User: A lone tyrosine sits on a loop in an otherwise mostly helical site on my target, a DNA packaging protein.

The target sequence is MKQHMRIDNDVDNDLITSYQESAINYVVNAVGGCSDDDFYKENKEFNLAVRMLTDQYYRERTASTMNKATEVAYGVQSIILQLKPAYRNWRQEKNANISDRES

My starting minibinder is SHYLKSAENGFSIAVYYYEELGNEEIAEEAFEVIADILKKAEEKQAIEIFRFIVKNAKNLKKGMKIPEDVKEAAKEKIKKAKGEKELKEYLN

Here is the predicted structure of the unmutated complex.
Amino acid sequence: MKQHMRIDNDVDNDLITSYQESAINYVVNAVGGCSDDDFYKENKEFNLAVRMLTDQYYRERTASTMNKATEVAYGVQSIILQLKPAYRNWRQEKNANISDRES
Amino acid sequence: SHYLKSAENGFSIAVYYYEELGNEEIAEEAFEVIADILKKAEEKQAIEIFRFIVKNAKNLKKGMKIPEDVKEAAKEKIKKAKGEKELKEYLN
């Protein structure tokens, strides 16, 4: 199966998946909580930040030019700064609905 | 809320990916974020956001067009744009 496909394609898919996992971890660690929180589901700003970082990681692997890496980092940082207070509000609303904690 | 700053960042992302990196998929995703912001914003904020987009779209090197979903979100939000001459070209 896939005898006609280049081995580069299979390696690139594994690399893209690994870069996406790294991008998710980076954004979630900066914003808060866990990647499976409902806050991150269908969150267009989060998805955009992850896509930007994933694309940048891939380009850095396959291209040596870094002239525009600053624009991606700046854009992702701006998204993170917007997501942090939004996540805190989401978590506070979730905790208020549960009432008090018994811990 | 910082809707204008978020929309400005989304536009810069869209232009960068479209014109510099040639990645239309990520540029489209950035415009989808802008459309979502327009739907959430108050009318006055939406006018400021769309005015920014229209003015800066004129400076695009490759003649990039404002996507239809952004225009539709703006049209739905901005009901009373009397006196906004430059906006009429894009809201019609």

How do they meet?

Advisor: Binder helix 1 lies against target M52, G75 and Q82, while helix 2 runs past target K44, E45, L48 and R51. All structures and mutation effects here are computed, not measured.

User: How is the candidate S6L/L21K/I37L expected to bind relative to the start?

Advisor: It is likely to be greatly impaired. On helix 1, L6 rests against target E45 and Q82 but cannot keep serine's hydrogen bond to Q82. K21 largely gives up leucine's contact with target R59, and position 37 still only grazes target E45. Binder Y16 also loses a hydrogen bond to the target backbone. The start remains the running best.

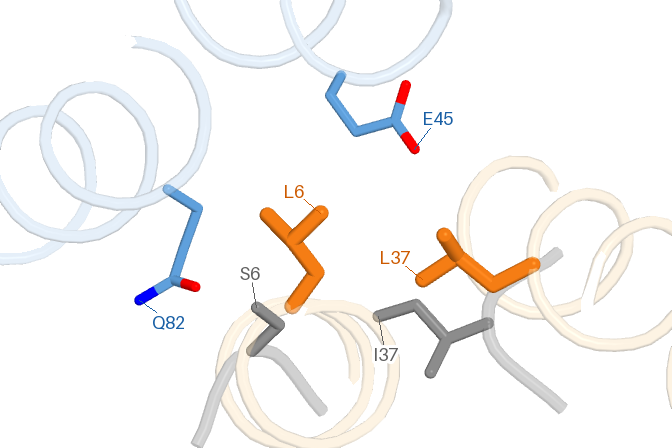
S6L and I37L near target E45 and Q82, with old side chains gray, new ones orange and target residues blue. Only one of the repeated predictions is pictured each time, with dashes for its possible hydrogen bonds; the text counts only contacts that most of the models share.

User: Would S6R/G10L/Y16E be a gain or a loss?

Advisor: A predicted gain, making it the running best. R6 trades the hydrogen bond to target Q82 for packing and forms a salt bridge with target E45. L10 brushes target E45 and L48, while E16 gives up tyrosine's contacts with target K68 and E71. Pairing opposite charges plausibly helps, though no mutation is isolated.

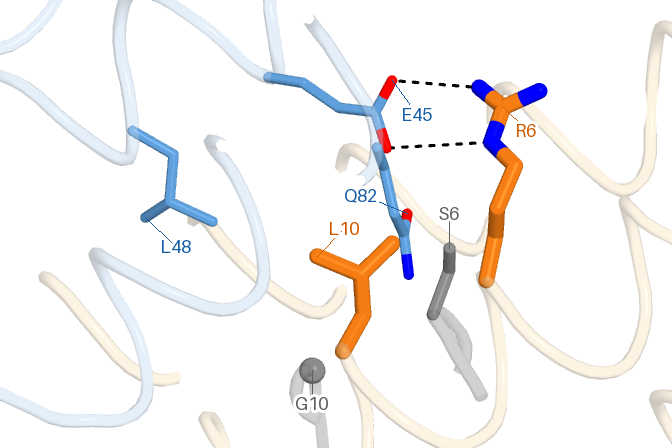
S6R and G10L beside target E45, L48 and Q82.

User: Should Y17L/E25L/I26K enhance or reduce affinity?

Advisor: It is expected to reduce it sharply, and no reliable bound arrangement emerges. In the running best, binder Y17 and I26 both lean on target M52, and I26 also meets target R51 and D55. Shrinking one side chain and charging the other may spoil the cover over that nonpolar methionine.

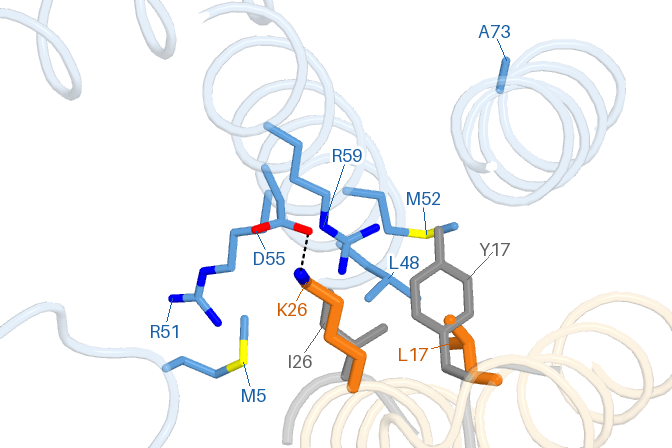
I26K and Y17L with target R51, M52 and D55.

User: Is the binder worse after E29L/V33A/I37H?

Advisor: No, it is predicted to bind better, and these helix 2 mutations carry forward. L29 sacrifices a salt bridge to target R51 but lies against both that arginine and target L48. The smaller A33 keeps contact with target K44 and leaves target E45, which now hydrogen-bonds to binder H37. Binder S12 also gains a hydrogen bond to the loop tyrosine, target Y74. Together, these contacts may outweigh the lost charge pairing.

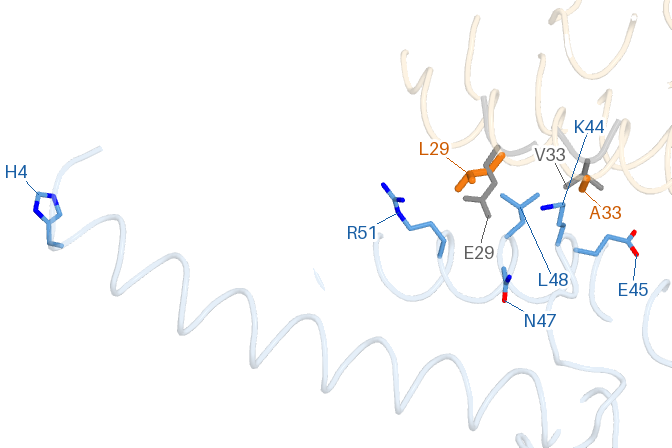
E29L and V33A near target K44, E45, L48 and R51.

User: Is D36S/G83D/K88E worse at binding than the running best?

Advisor: No, it is modelled as better and takes over. S36 loosens contact with target K44, while positions 83 and 88, on helices 5 and 6, have no lasting target contact before or after. Binder K40 gains a hydrogen bond to the backbone of target S103, but the contacts do not clearly explain the improvement.

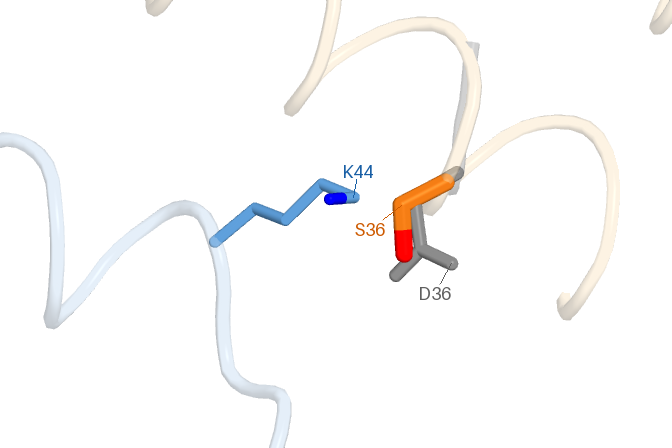
D36S beside target K44.

User: Is R6Y/E25Y/E32Q a tighter or a looser binder?

Advisor: Much looser, by prediction. The tyrosines still touch the target, but the salt bridges from binder R6 to target E45 and binder E25 to target R51 disappear, as does binder H37's hydrogen bond. Position 32 stays marginal. Packing alone seems a poor substitute for complementary charge here.

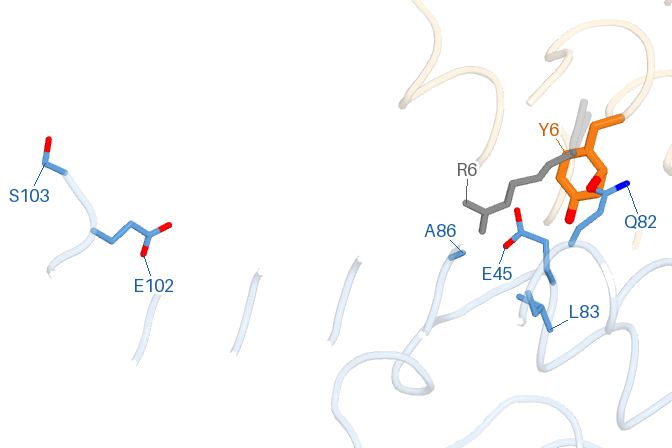
R6Y with target E45, Q82 and L83.

User: What is the expected outcome of Y3R/E16R/Y17D?

Advisor: Binding is likely impaired. Binder Y17 lies against target M52 and Y74 and hydrogen-bonds to the latter's backbone, whereas the short, charged D17 scarcely reaches the methionine. R16 also loosens contact with target Y74, and R3 loses a faint touch on the target's tail. A poorer fit against the loop may be the cost.

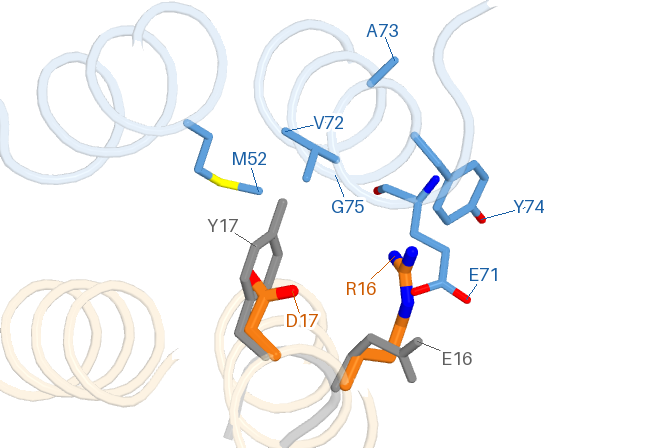
Y17D and E16R near target M52, Y74 and G75.

User: Would R6H/Y17F/E32R be a gain or a loss?

Advisor: A large predicted loss, with no dependable placement on the target. Histidine is shorter than arginine and mostly neutral, so it probably cannot keep the salt bridge to target E45. Phenylalanine lacks the hydroxyl that tyrosine offers the target backbone, and R32 puts positive charge near target K44. Any of these could contribute.

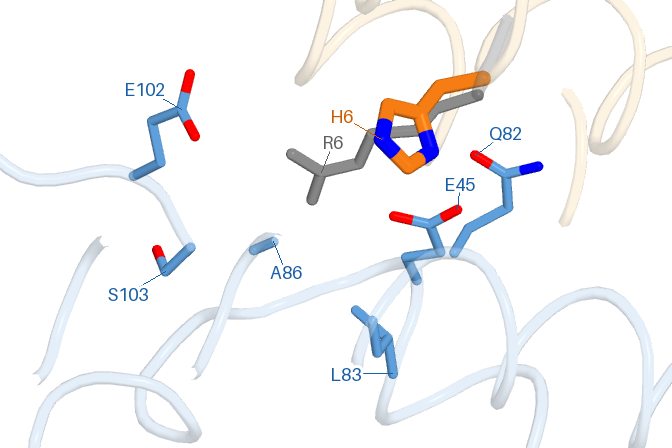
R6H laid onto the running best's pose, near target E45 and Q82.

User: Is L10M/Y17A/I26V expected to raise or lower affinity?

Advisor: It is expected to lower it considerably. M10 keeps contact with target E45 and adds target I79, and V26 still meets target M52. However, A17 loses the tyrosine's contacts, and binder E16 leaves target Y74. This again suggests that the ring at position 17 matters.

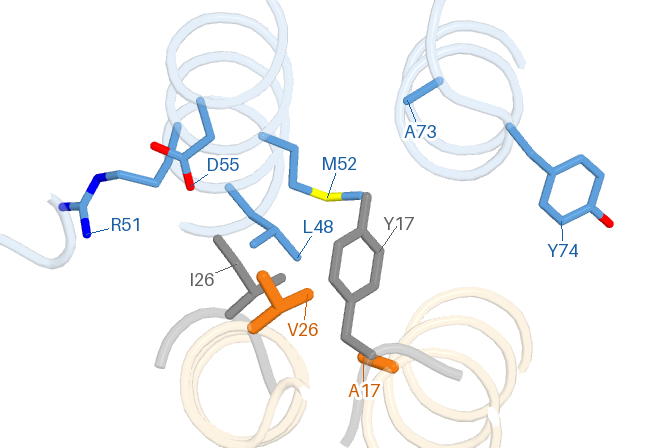
I26V and Y17A with target M52, D55 and Y74.

User: Does R6L/I13V/A33W leave the binder worse than the running best?

Advisor: Yes, it is predicted to bind far worse, and it shifts on the target. L6 exchanges the salt bridge for contacts with target S78 and I79, V13 loses isoleucine's fit against target G75 and I79, and W33 meets target E45 instead of K44. Lost charge pairing and added bulk could both drive the shift.

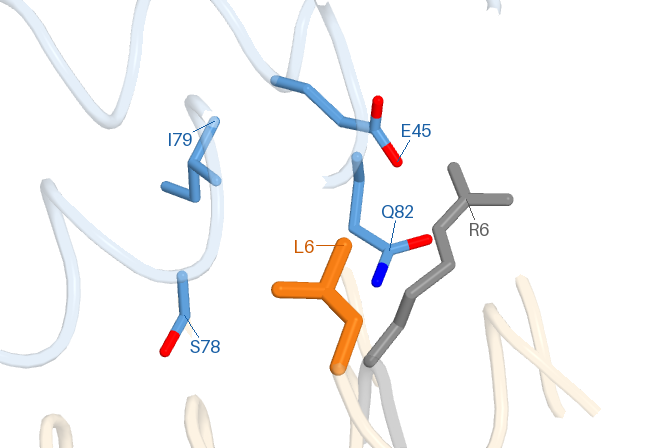
R6L near target E45, S78, I79 and Q82, with the old binder laid onto the new pose.

User: Is the candidate N9S/N23D/A33D worse at binding?

Advisor: Yes, it is modelled as much worse, with no trustworthy pose. Serine may be too short to keep binder N9's hydrogen bond to target S78. D33 brings negative charge near target K44, but also near target E45, which could repel it. Binder N23, in a loop, has no stable contact to lose.

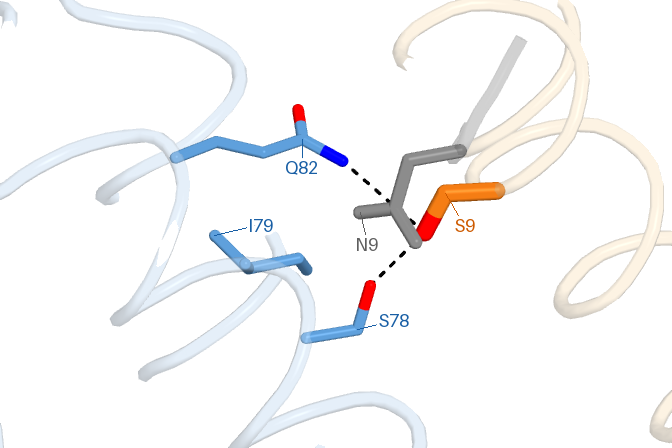
N9S beside target S78, I79 and Q82.

User: Does E25W/I26D/K40S bind more tightly or more loosely?

Advisor: Far more loosely, according to a prediction that leaves its placement uncertain. The original side chains supply a salt bridge to target R51, nonpolar contact with target M52 and a hydrogen bond to target S103. All are at risk, and aspartate seems a poor partner for methionine.

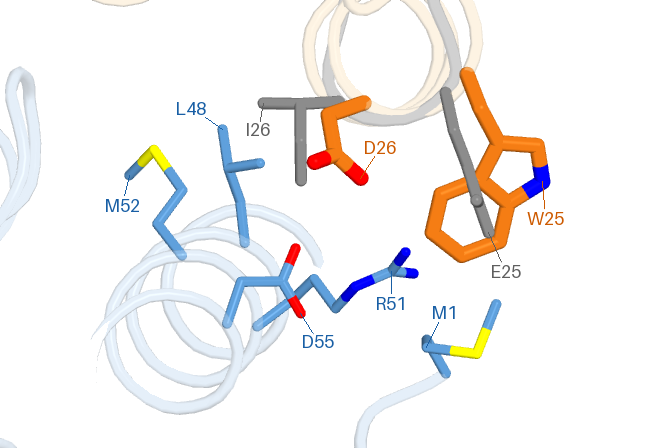
I26D and E25W laid onto the running best's pose, near target R51, M52 and D55.

User: How should R6N/I26A/L29R compare with the running best?

Advisor: Binding is likely to be severely impaired, and no convincing complex forms in the model. N6 has no charge to pair with target E45, and A26 offers target M52 less surface. R29 places a positive charge where leucine meets target L48 and R51, so repulsion may add to the damage.

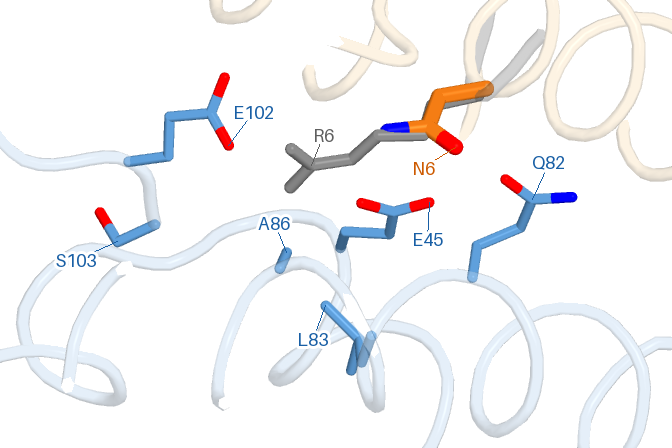
R6N laid onto the running best's pose, beside target E45 and Q82.

User: Is R6E/E25L/L29A a gain or a loss?

Advisor: A heavy loss, as computed. E6 still touches target Q82 but now carries the same charge as target E45. L25 cannot form a salt bridge with target R51, and A29 only skims target L48 and R51. Both helices appear to lose their footholds.

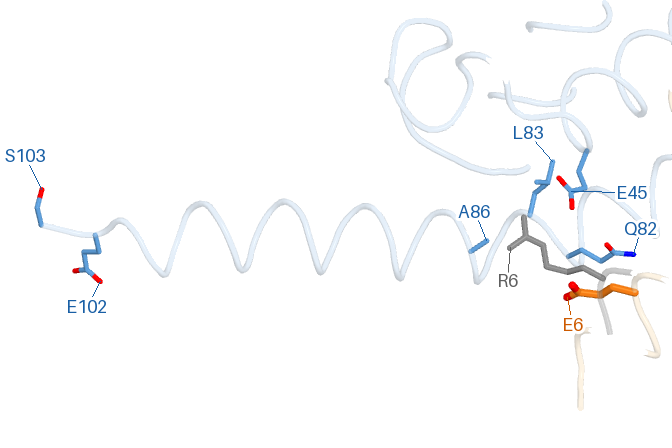
R6E with target E45, Q82 and L83.

User: Should E16Q/E25D/A33K enhance or reduce affinity?

Advisor: A steep reduction is expected, without a reliable pose. D25 keeps its charge but may fall short of target R51. K33 puts a long, positive side chain where alanine fits against target K44. Whether Q16 retains contact with target Y74 is unclear.

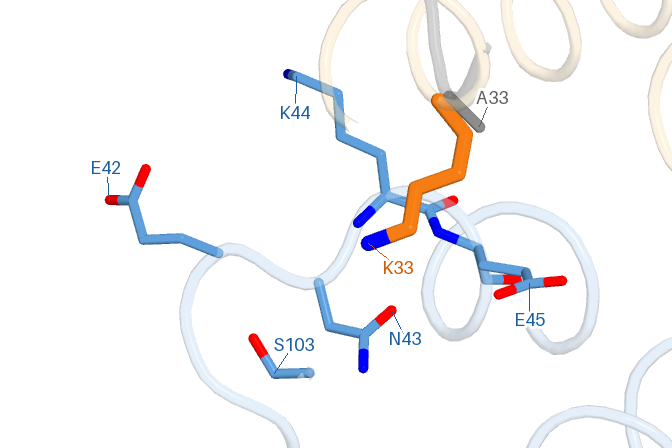
A33K laid onto the running best's pose, near target E42, K44 and E45.

User: Is the binder worse after L10Q/I13D/E25D?

Advisor: Yes, it is predicted to bind much worse, in an altered position. Q10 hydrogen-bonds to target E45, where leucine only rests, but D13 leaves target G75 and I79 for M52. D25 loses the salt bridge to target R51. Charge on a nonpolar patch and a shorter reach are plausible causes.

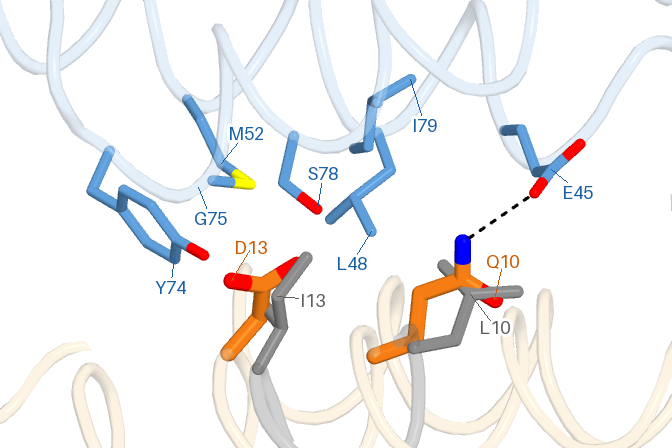
I13D and L10Q among target E45, M52, G75 and I79.

User: Which design is best overall?

Advisor: The one combining S6R/G10L/Y16E, E29L/V33A/I37H and D36S/G83D/K88E. It is predicted to bind far better than the start, with a confidently modelled interface.

Its sequence is SHYLKRAENLFSIAVEYYEELGNEEIAELAFEAIASHLKKAEEKQAIEIFRFIVKNAKNLKKGMKIPEDVKEAAKEKIKKAKDEKELEEYLN

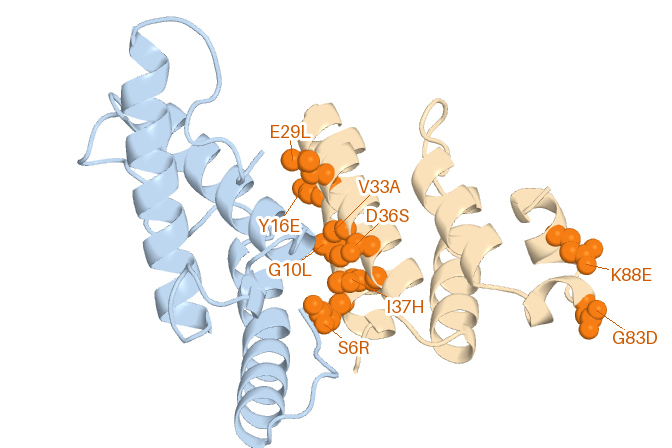
The final complex, with the target pale blue, the binder pale orange and side chains that differ from the start as orange spheres.

User: What does this target want from a binder?

Advisor: The predictions favor a nonpolar center flanked by matched charges, though each position's role is inferred from mutations made in groups. In the center, binder I13, I26 and L29 provide sizable aliphatic side chains for target I79, M52 and L48, respectively. Around them, long charged side chains fit: binder R6 for target E45, and binder E25 for target R51. Binder Y17 offers a ring and a hydroxyl, spanning target M52 and the Y74 loop. Binder N9, S12, H37 and K40 add hydrogen bonds, and a small A33 sits against target K44.

The predictions disfavor candidates that remove either salt bridge, replace binder Y17, shrink or charge the binder's nonpolar center, or put bulk or charge at its position 33.